Student: Which surface of the target, a nitroreductase domain-containing protein, does this 63-residue minibinder cover?

Target: MNTMEAITSRYACRKFTKTQLTDAETQALIQAANAAPAGMGDYSGLKLTVVQSQENLEAIEAAAAHGMPRMGDHPTYQAPTLMILSAKINEQVPMISHCNVSAAAENIMLAATDMGLASVFIMSVPAVIQDKQELLEKLNIRDGFKPLVIVAVGHAESQMTVEKEKRLAVEIL

Starting binder: SFDPDRSPEDNDKADLAVTIYGYAMSEAKRLEAEGSEESLERAREIRAAAQRFIDEFWDELDS

Backbone model:
């Protein structure tokens, strides 16, 4: 599809089938994340972790539930792929790290939409697992990297159309 | 609880509420690591406020 079709059709999916991404789909999402802009050119402070094994998917959801039991058992909606965006927080300009992972996350979601996949942007799970050192070691998220955003990706149980008109104030000067 | 049958708006509110809680708890841990009496008192205040916030959020969401 063209870029504007992907932008307008992307939506937050919370009901995924169990069908895993193909290797080609996975590599396309990695490529989309890698192509995102990074403020100050600081690419060495960014990391993508792709989680597709059932063991690691379950470990993430269990660790999140332990950190906030009221989330329930499936805070990533049983998505078959989790794209974990981590950063070394820039101590002088901490906001840059969050901007950089958010740009990569949007690229992932648009590329997923282009391929007929669905996705959702999740901040809650990273926020409650960032101190779970045993989990982060298991996921190879180490060396000062903190998970900031998860994009859950998979096939939607049913396609959804979302109206996106007039969401933000616009001034043309 | 995170429930795919809950409205998109309520799920967005839940994601934000838990995010706020998670970062508040992370700040409390940072202050505890500093270890001064002032930092420890501040961490206790943050933990209490975060817990009250999230409990009230869940109570309202589930009501």
């Amino acid at each position: 599809m063209n870029t504007m079709e992907a932008i307008t059709s992307r939506y937050a999916c919370r009901k995924f089938t169990k069908t895993q991404l193909t290797d080609a789909e996975t590599q396309a999402l990695i490529q989309a994340a890698n192509a995102a802009p990074a403020g100050m050119g600081d690419y060495s402070g960014l990391k993508l972790t792709v989680v597709q094994s059932q063991e690691n998917l379950e470990a993430i959801e269990a660790a999140a539930a332990h950190g906030m039991p009221r989330m329930g058992d499936h805070p990533t909606y049983q998505a078959p792929t989790l794209m974990i965006l981590s950063a070394k927080i820039n101590e002088q300009v901490p906001m840059i790290s969050h901007c950089n992972v958010s740009a990569a996350a949007e690229n992932i979601m648009l590329a997923a939409t282009d391929m007929g996949l669905a996705s959702v942007f999740i901040m809650s799970v990273p926020a409650v697992i960032q101190d779970k050192q045993e989990l982060l070691e298991k996921l190879n998220i180490r060396d000062g990297f903190k998970p900031l955003v998860i994009v859950a990706v998979g096939h939607a149980e049913s396609q959804m159309t979302v109206e996106k008109e007039k969401r933000l104030a616009v001034e043309i000067l | 609880s995170f429930d795919p049958d809950r409205s998109p708006e309520d799920n967005d509110k839940a994601d934000l509420a838990v995010t706020i809680y998670g970062y508040a708890m992370s700040e409390a841990k940072r202050l505890e690591a500093e270890g001064s009496e002032e930092s420890l008192e501040r961490a206790r205040e943050i933990r209490a406020a975060a817990q009250r916030f999230i409990d009230e959020f869940w109570d309202e969401l589930d009501s």

Tutor: It covers a largely hydrophobic patch around target Met68, Met71, Met123 and Ala127, bordered by charged Arg14, Lys15, Arg70 and Asp131. The binder meets it with an N-terminal loop and two helices. Every structure and binding outcome here is computed, with no measurement behind it.

Student: Would the p.Val18Gln candidate hurt the binder's grip?

Tutor: Yes, predicted binding weakens greatly. Val18, in the binder's first helix, rests against target Met68, Met71 and Ser124. Glutamine trades the Ser124 contact for hydrogen bonds to the target backbone at Pro69 and Arg70, while binder Phe2 loses target Met71 and Pro75. A longer, polar side chain probably disrupts this greasy cluster.

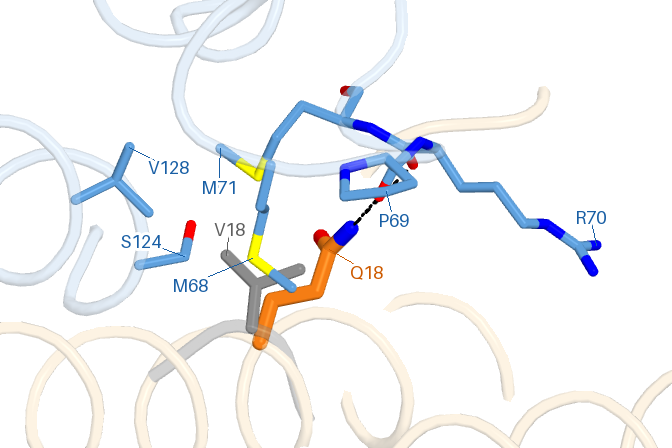
The p.Val18Gln swap, old side chain gray and new orange, with target residues including Met68, Arg70 and Met71 in blue. The close-ups each come from a single predicted structure, whose polar contacts are dashed; the text counts only contacts that most of the models share.

Student: True or false: p.Tyr21Arg would cost some binding.

Tutor: True, the predicted loss is large. First-helix Tyr21 lies against target Met68. The arginine candidate cannot be placed reliably, so no new contacts explain the result, though a charge may suit that methionine poorly.

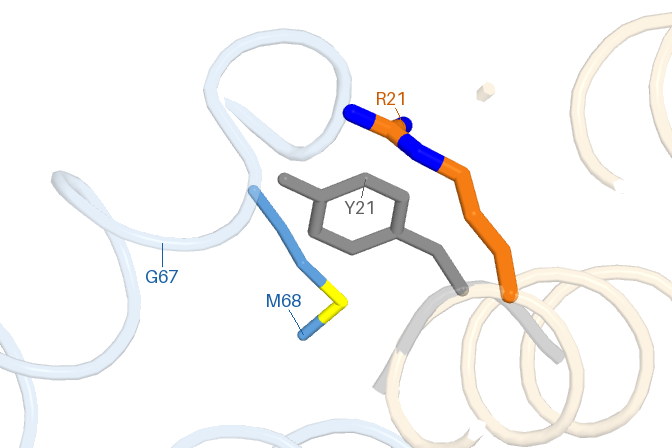
The p.Tyr21Arg swap with target Gly67 and Met68.

Student: Should I expect p.Ser1Asp/p.Trp58Phe to leave binding intact, or change it?

Tutor: Expect it to stay intact. Aspartate at the binder's tip keeps serine's main-chain hydrogen bond with target Arg70. In the second helix, Phe58 touches target Arg70 as tryptophan does and adds Met68.

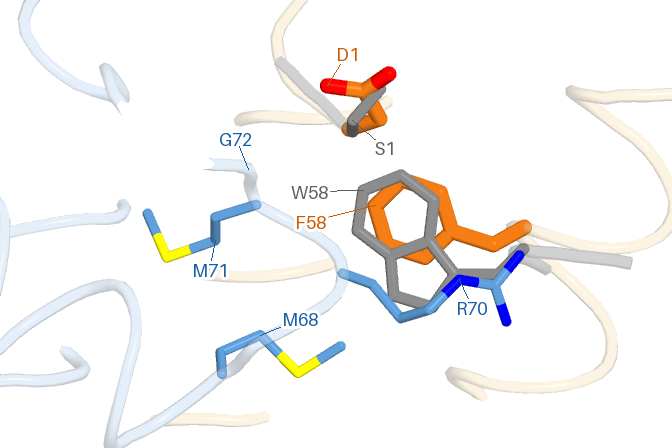
The p.Ser1Asp/p.Trp58Phe swaps with target Met68, Arg70 and Met71.

Student: Does p.Trp58Phe alone give better affinity than the starting design?

Tutor: Yes, predicted affinity is better, making this the current lead. The smaller ring seems to fit more neatly, adding contact with target Met68 and a backbone hydrogen bond to Arg70. That suggests binder Asp1 cancels the benefit in the paired candidate.

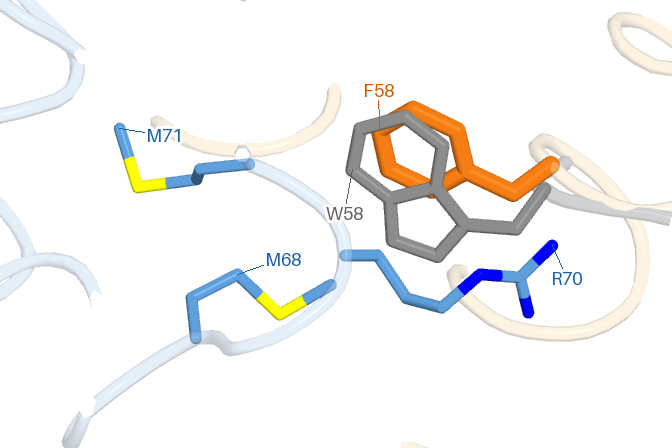
The p.Trp58Phe swap with target Met68, Arg70 and Met71.

Student: Would p.Lys29Glu/p.Phe58Met loosen the current lead's grip?

Tutor: Yes, modelled binding weakens. First-helix Lys29 forms a salt bridge with target Asp131, whereas glutamate sets like charges together. Binder Met58 keeps target Arg70 contact but loses Met68 and the backbone hydrogen bond. Either swap could be responsible.

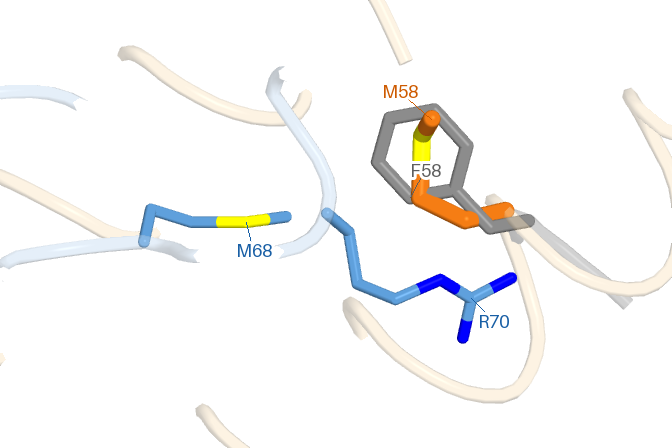
The p.Phe58Met swap with target Met68 and Arg70.

Student: True or false: p.Asp62Tyr would sacrifice some binding.

Tutor: True, predicted binding drops. Asp62, late in the binder's second helix, pairs with the positive charge of target Arg70. Neutral tyrosine only grazes that arginine, so the missing salt bridge is the likely cause.

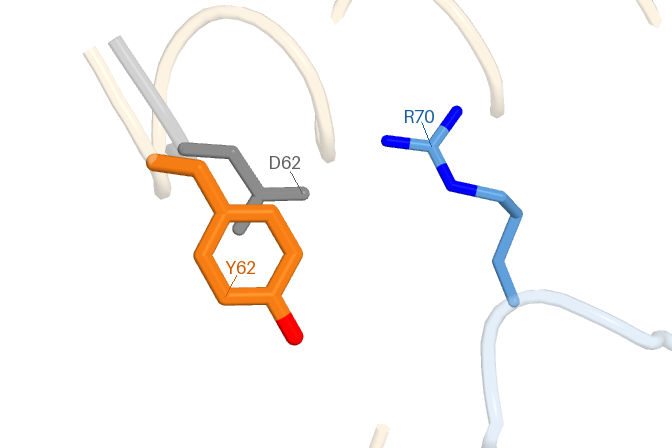
The p.Asp62Tyr swap with target Arg70.

Student: Should p.Gly22Ile preserve binding, or change it?

Tutor: Predicted binding is about the same, so the current lead stands. First-helix Gly22 hardly reaches target Ala127 and Val128, while isoleucine settles against both. Binder Tyr23 gains a hydrogen bond to target Gln130, but binder Lys29 sits less closely against Asp131 on the target, perhaps evening things out.

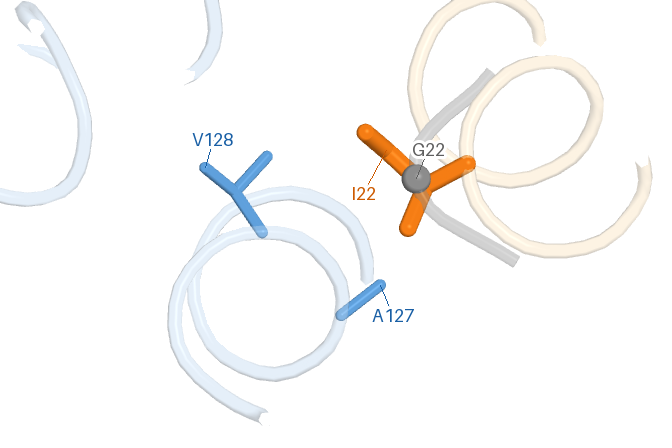
The p.Gly22Ile swap with target Ala127 and Val128.

Student: Does p.Gly22Trp/p.Asp55Trp give better affinity than the current lead has?

Tutor: No, computed affinity is much poorer. Unlike glycine, Trp22 presses against target Gly67, Ala127 and Val128. In the second helix, Trp55 replaces a salt bridge to target Arg70 with a glancing contact. Added bulk, lost charge or both may be to blame.

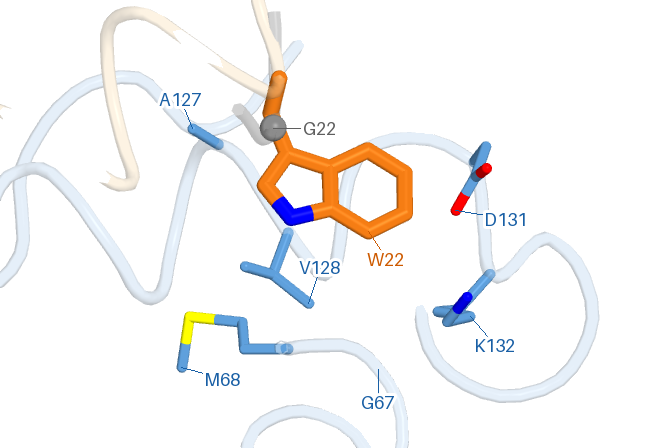
The p.Gly22Trp swap with target residues including Gly67, Ala127 and Val128.

Student: Would p.Asp55Trp by itself hurt the grip?

Tutor: Yes, predicted binding weakens, though less than with the pair. Tryptophan lies against target Pro69 and Arg70, but the salt bridge is gone and binder Phe58 loses target Met68. The milder drop suggests binder Trp22 adds harm in the paired candidate.

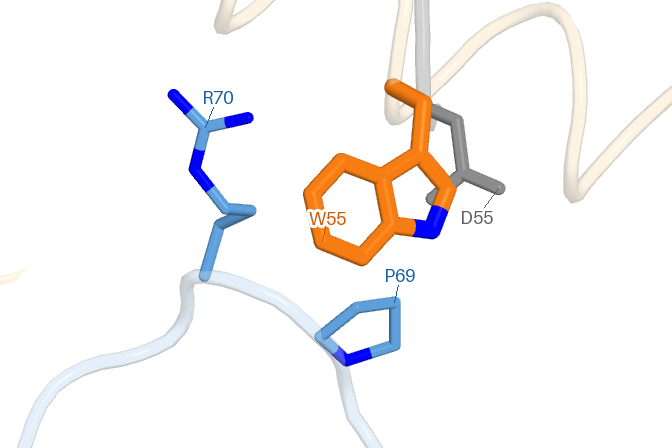
The p.Asp55Trp swap with target Pro69 and Arg70.

Student: True or false: p.Tyr21Trp/p.Tyr23Asn would cost some binding.

Tutor: False; it gains predicted binding, and both swaps join the current lead. Where Tyr21 meets target Met68, the broader Trp21 also covers Gly67 and Val128. On the same binder helix, Asn23 exchanges tyrosine's packing against target Ala127 and Gln130 for a hydrogen bond to Gln130. Binder Ser26 gains a hydrogen bond to target Asp131, although binder Lys29 loses its salt bridge and Phe58 its contact with target Met68. Neither swap can take sole credit.

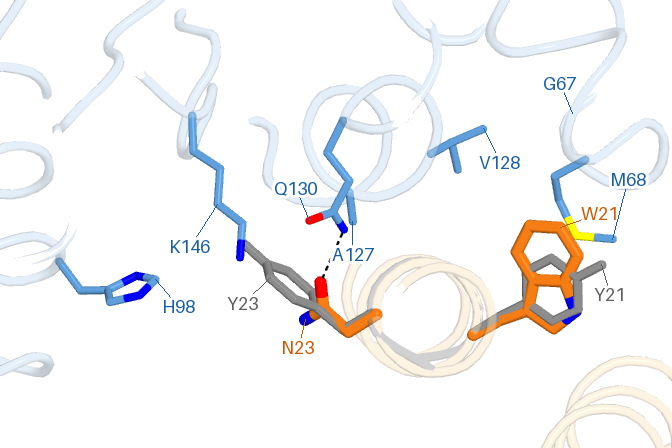
The p.Tyr21Trp/p.Tyr23Asn swaps with target residues including Gly67, Met68, Val128 and Gln130.

Student: Should I expect p.Asn11Leu to leave binding alone, or change it?

Tutor: Expect a change for the better, and the current lead takes it on. Early in the first helix, both side chains lean against target Arg14, but leucine plausibly suits the arginine's hydrocarbon stem better. Binder Lys29 also regains its salt bridge with target Asp131.

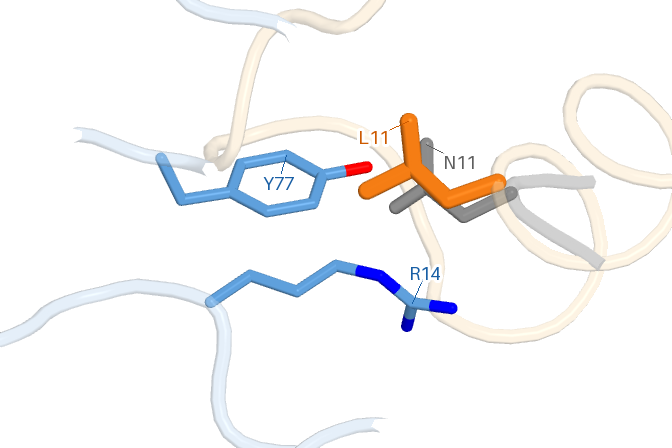
The p.Asn11Leu swap with target Arg14 and Tyr77.

Student: Does p.Phe58Leu improve on the current lead's affinity?

Tutor: No, predicted affinity is far poorer. In this lead, Phe58 again reaches target Met68 as well as Arg70; leucine keeps only Arg70. Binder Phe2 also comes away from target Pro75, Tyr77 and Ser124, so the ring at binder position 58 may help seat the wider interface.

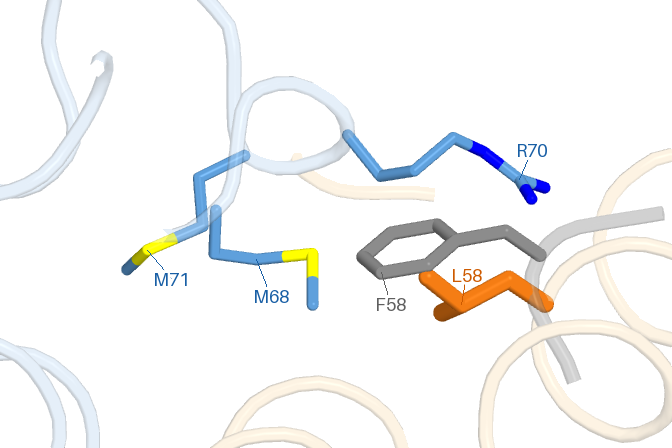
The p.Phe58Leu swap with target Met68, Arg70 and Met71.

Student: Would p.Asp62Gln weaken the binder's hold?

Tutor: Yes, modelled binding falls sharply. Glutamine is polar but uncharged, so the salt bridge with target Arg70 disappears, and binder Phe58 loses its backbone hydrogen bond there too. Together with the tyrosine candidate, this points to a need for negative charge.

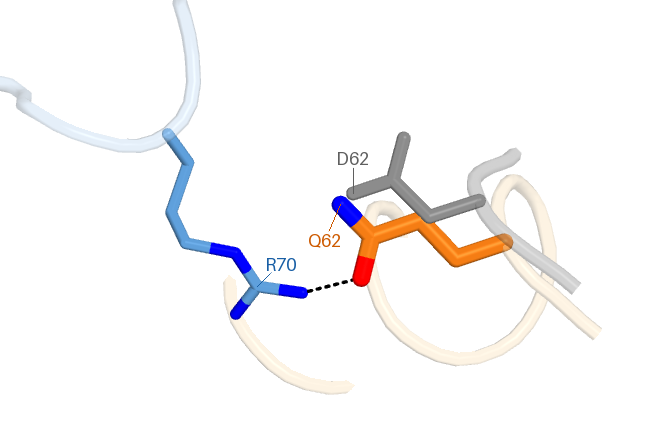
The p.Asp62Gln swap with target Arg70.

Student: True or false: p.Phe2Leu would give up some binding.

Tutor: False; predicted binding is retained, though the current lead keeps Phe2. In the binder's loop, leucine preserves the main-chain hydrogen bond to target Met71 and still nestles against Met71, Pro75 and Tyr77, losing Ser124. An aliphatic side chain apparently suffices here.

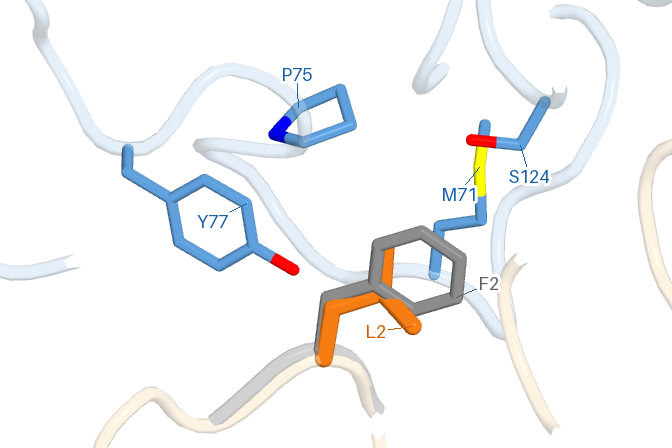
The p.Phe2Leu swap with target Met71, Pro75, Tyr77 and Ser124.

Student: Should p.Leu11Ile leave binding intact, or change it?

Tutor: The predicted change is much for the worse. Isoleucine leaves target Arg14 for Phe121 and Met123, and binder Ser1 and Phe2 lose their main-chain bonds to target Arg70 and Met71. Branching nearer the backbone may favor a shifted pose that unseats the loop.

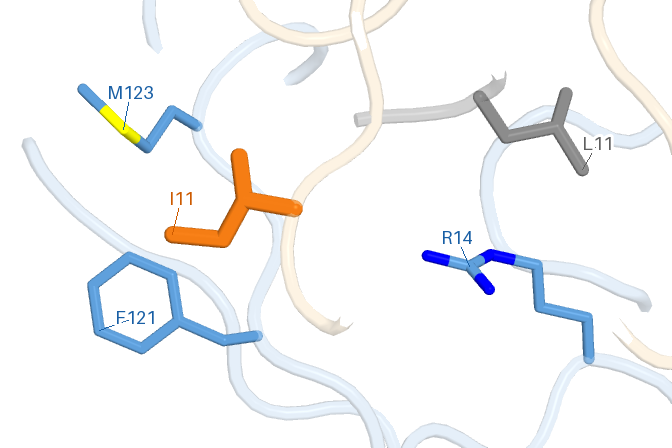
The p.Leu11Ile swap, with the old binder laid onto the new pose, beside target Arg14, Phe121 and Met123.

Student: Does p.Ser1Ile/p.Asp12Glu beat the current lead's affinity?

Tutor: No, computed affinity is poorer. Binder Ile1 keeps the main-chain bond to target Arg70 and adds packing there, but first-helix Glu12 loses aspartate's salt bridge with target Arg14, perhaps through its extra length. Binder Phe58 and Asp59 also lose polar links to target Arg70. The swaps' separate effects are unresolved.

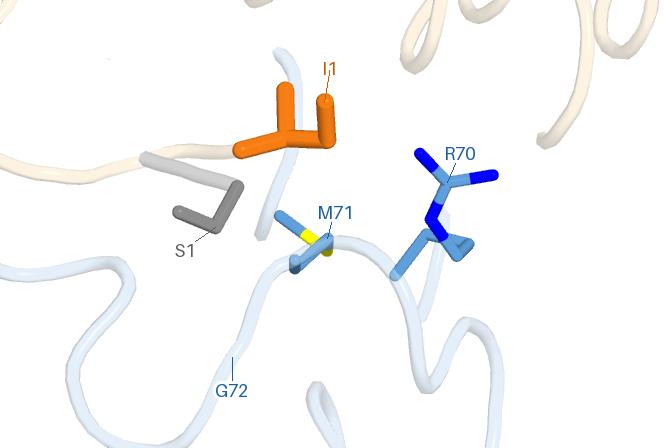
The p.Ser1Ile swap with target Arg70, Met71 and Gly72.

Student: Would p.Gly22Met hurt the grip?

Tutor: Yes, predicted binding weakens greatly. Methionine gains packing against target Ala127 and Val128 that glycine lacks, but binder Leu11 and Asp12 lose their hold on target Arg14, and binder Thr19 leaves target Ala127. Since isoleucine is tolerated in an earlier lead, the longer side chain may be displacing the helix.

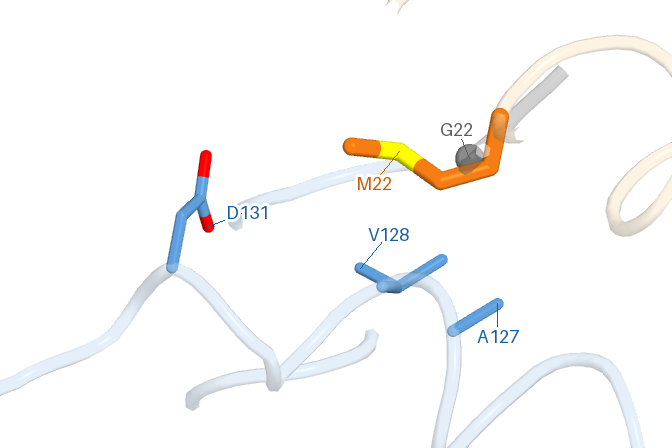
The p.Gly22Met swap with target Ala127, Val128 and Asp131.

Student: Which design comes out best overall?

Tutor: The one carrying p.Asn11Leu/p.Tyr21Trp/p.Tyr23Asn/p.Trp58Phe, with a confidently modelled interface and far better predicted binding than the start.

Its sequence: SFDPDRSPEDLDKADLAVTIWGNAMSEAKRLEAEGSEESLERAREIRAAAQRFIDEFFDELDS

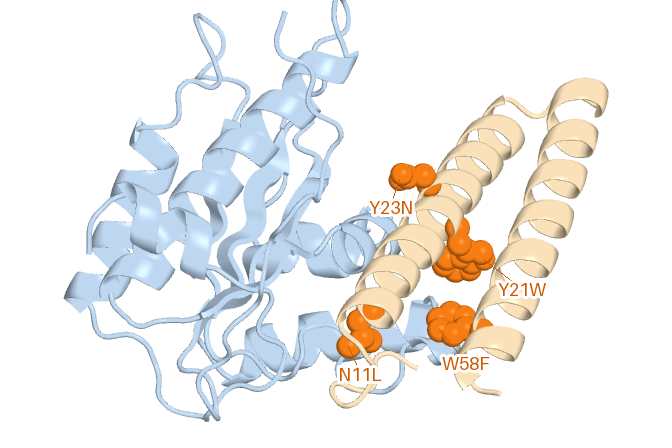
The whole final complex, target pale blue and binder pale orange, with side chains that differ from the start as orange spheres.

Student: So what does this target want from a binder?

Tutor: The predictions favor closely fitted hydrophobic groups around target Met68 and Met71: binder Val18, Phe58, phenylalanine or leucine at position 2, and Trp21, introduced together with polar Asn23. Binder Asp15 and Thr19 hydrogen-bond to target Ser124, though no candidate tests them.

At the edges, they favor complementary charges: binder Asp55, Asp59 and Asp62 near target Arg70, binder Asp12 alongside Leu11 at target Arg14, and possibly binder Lys29 opposite target Asp131.

They disfavor glutamine at binder position 18, arginine at 21, long side chains at 22 and removing the acids at 55 or 62. Shape appears to matter as much as greasiness, so avoid even the conservative-looking isoleucine at 11 and leucine at 58.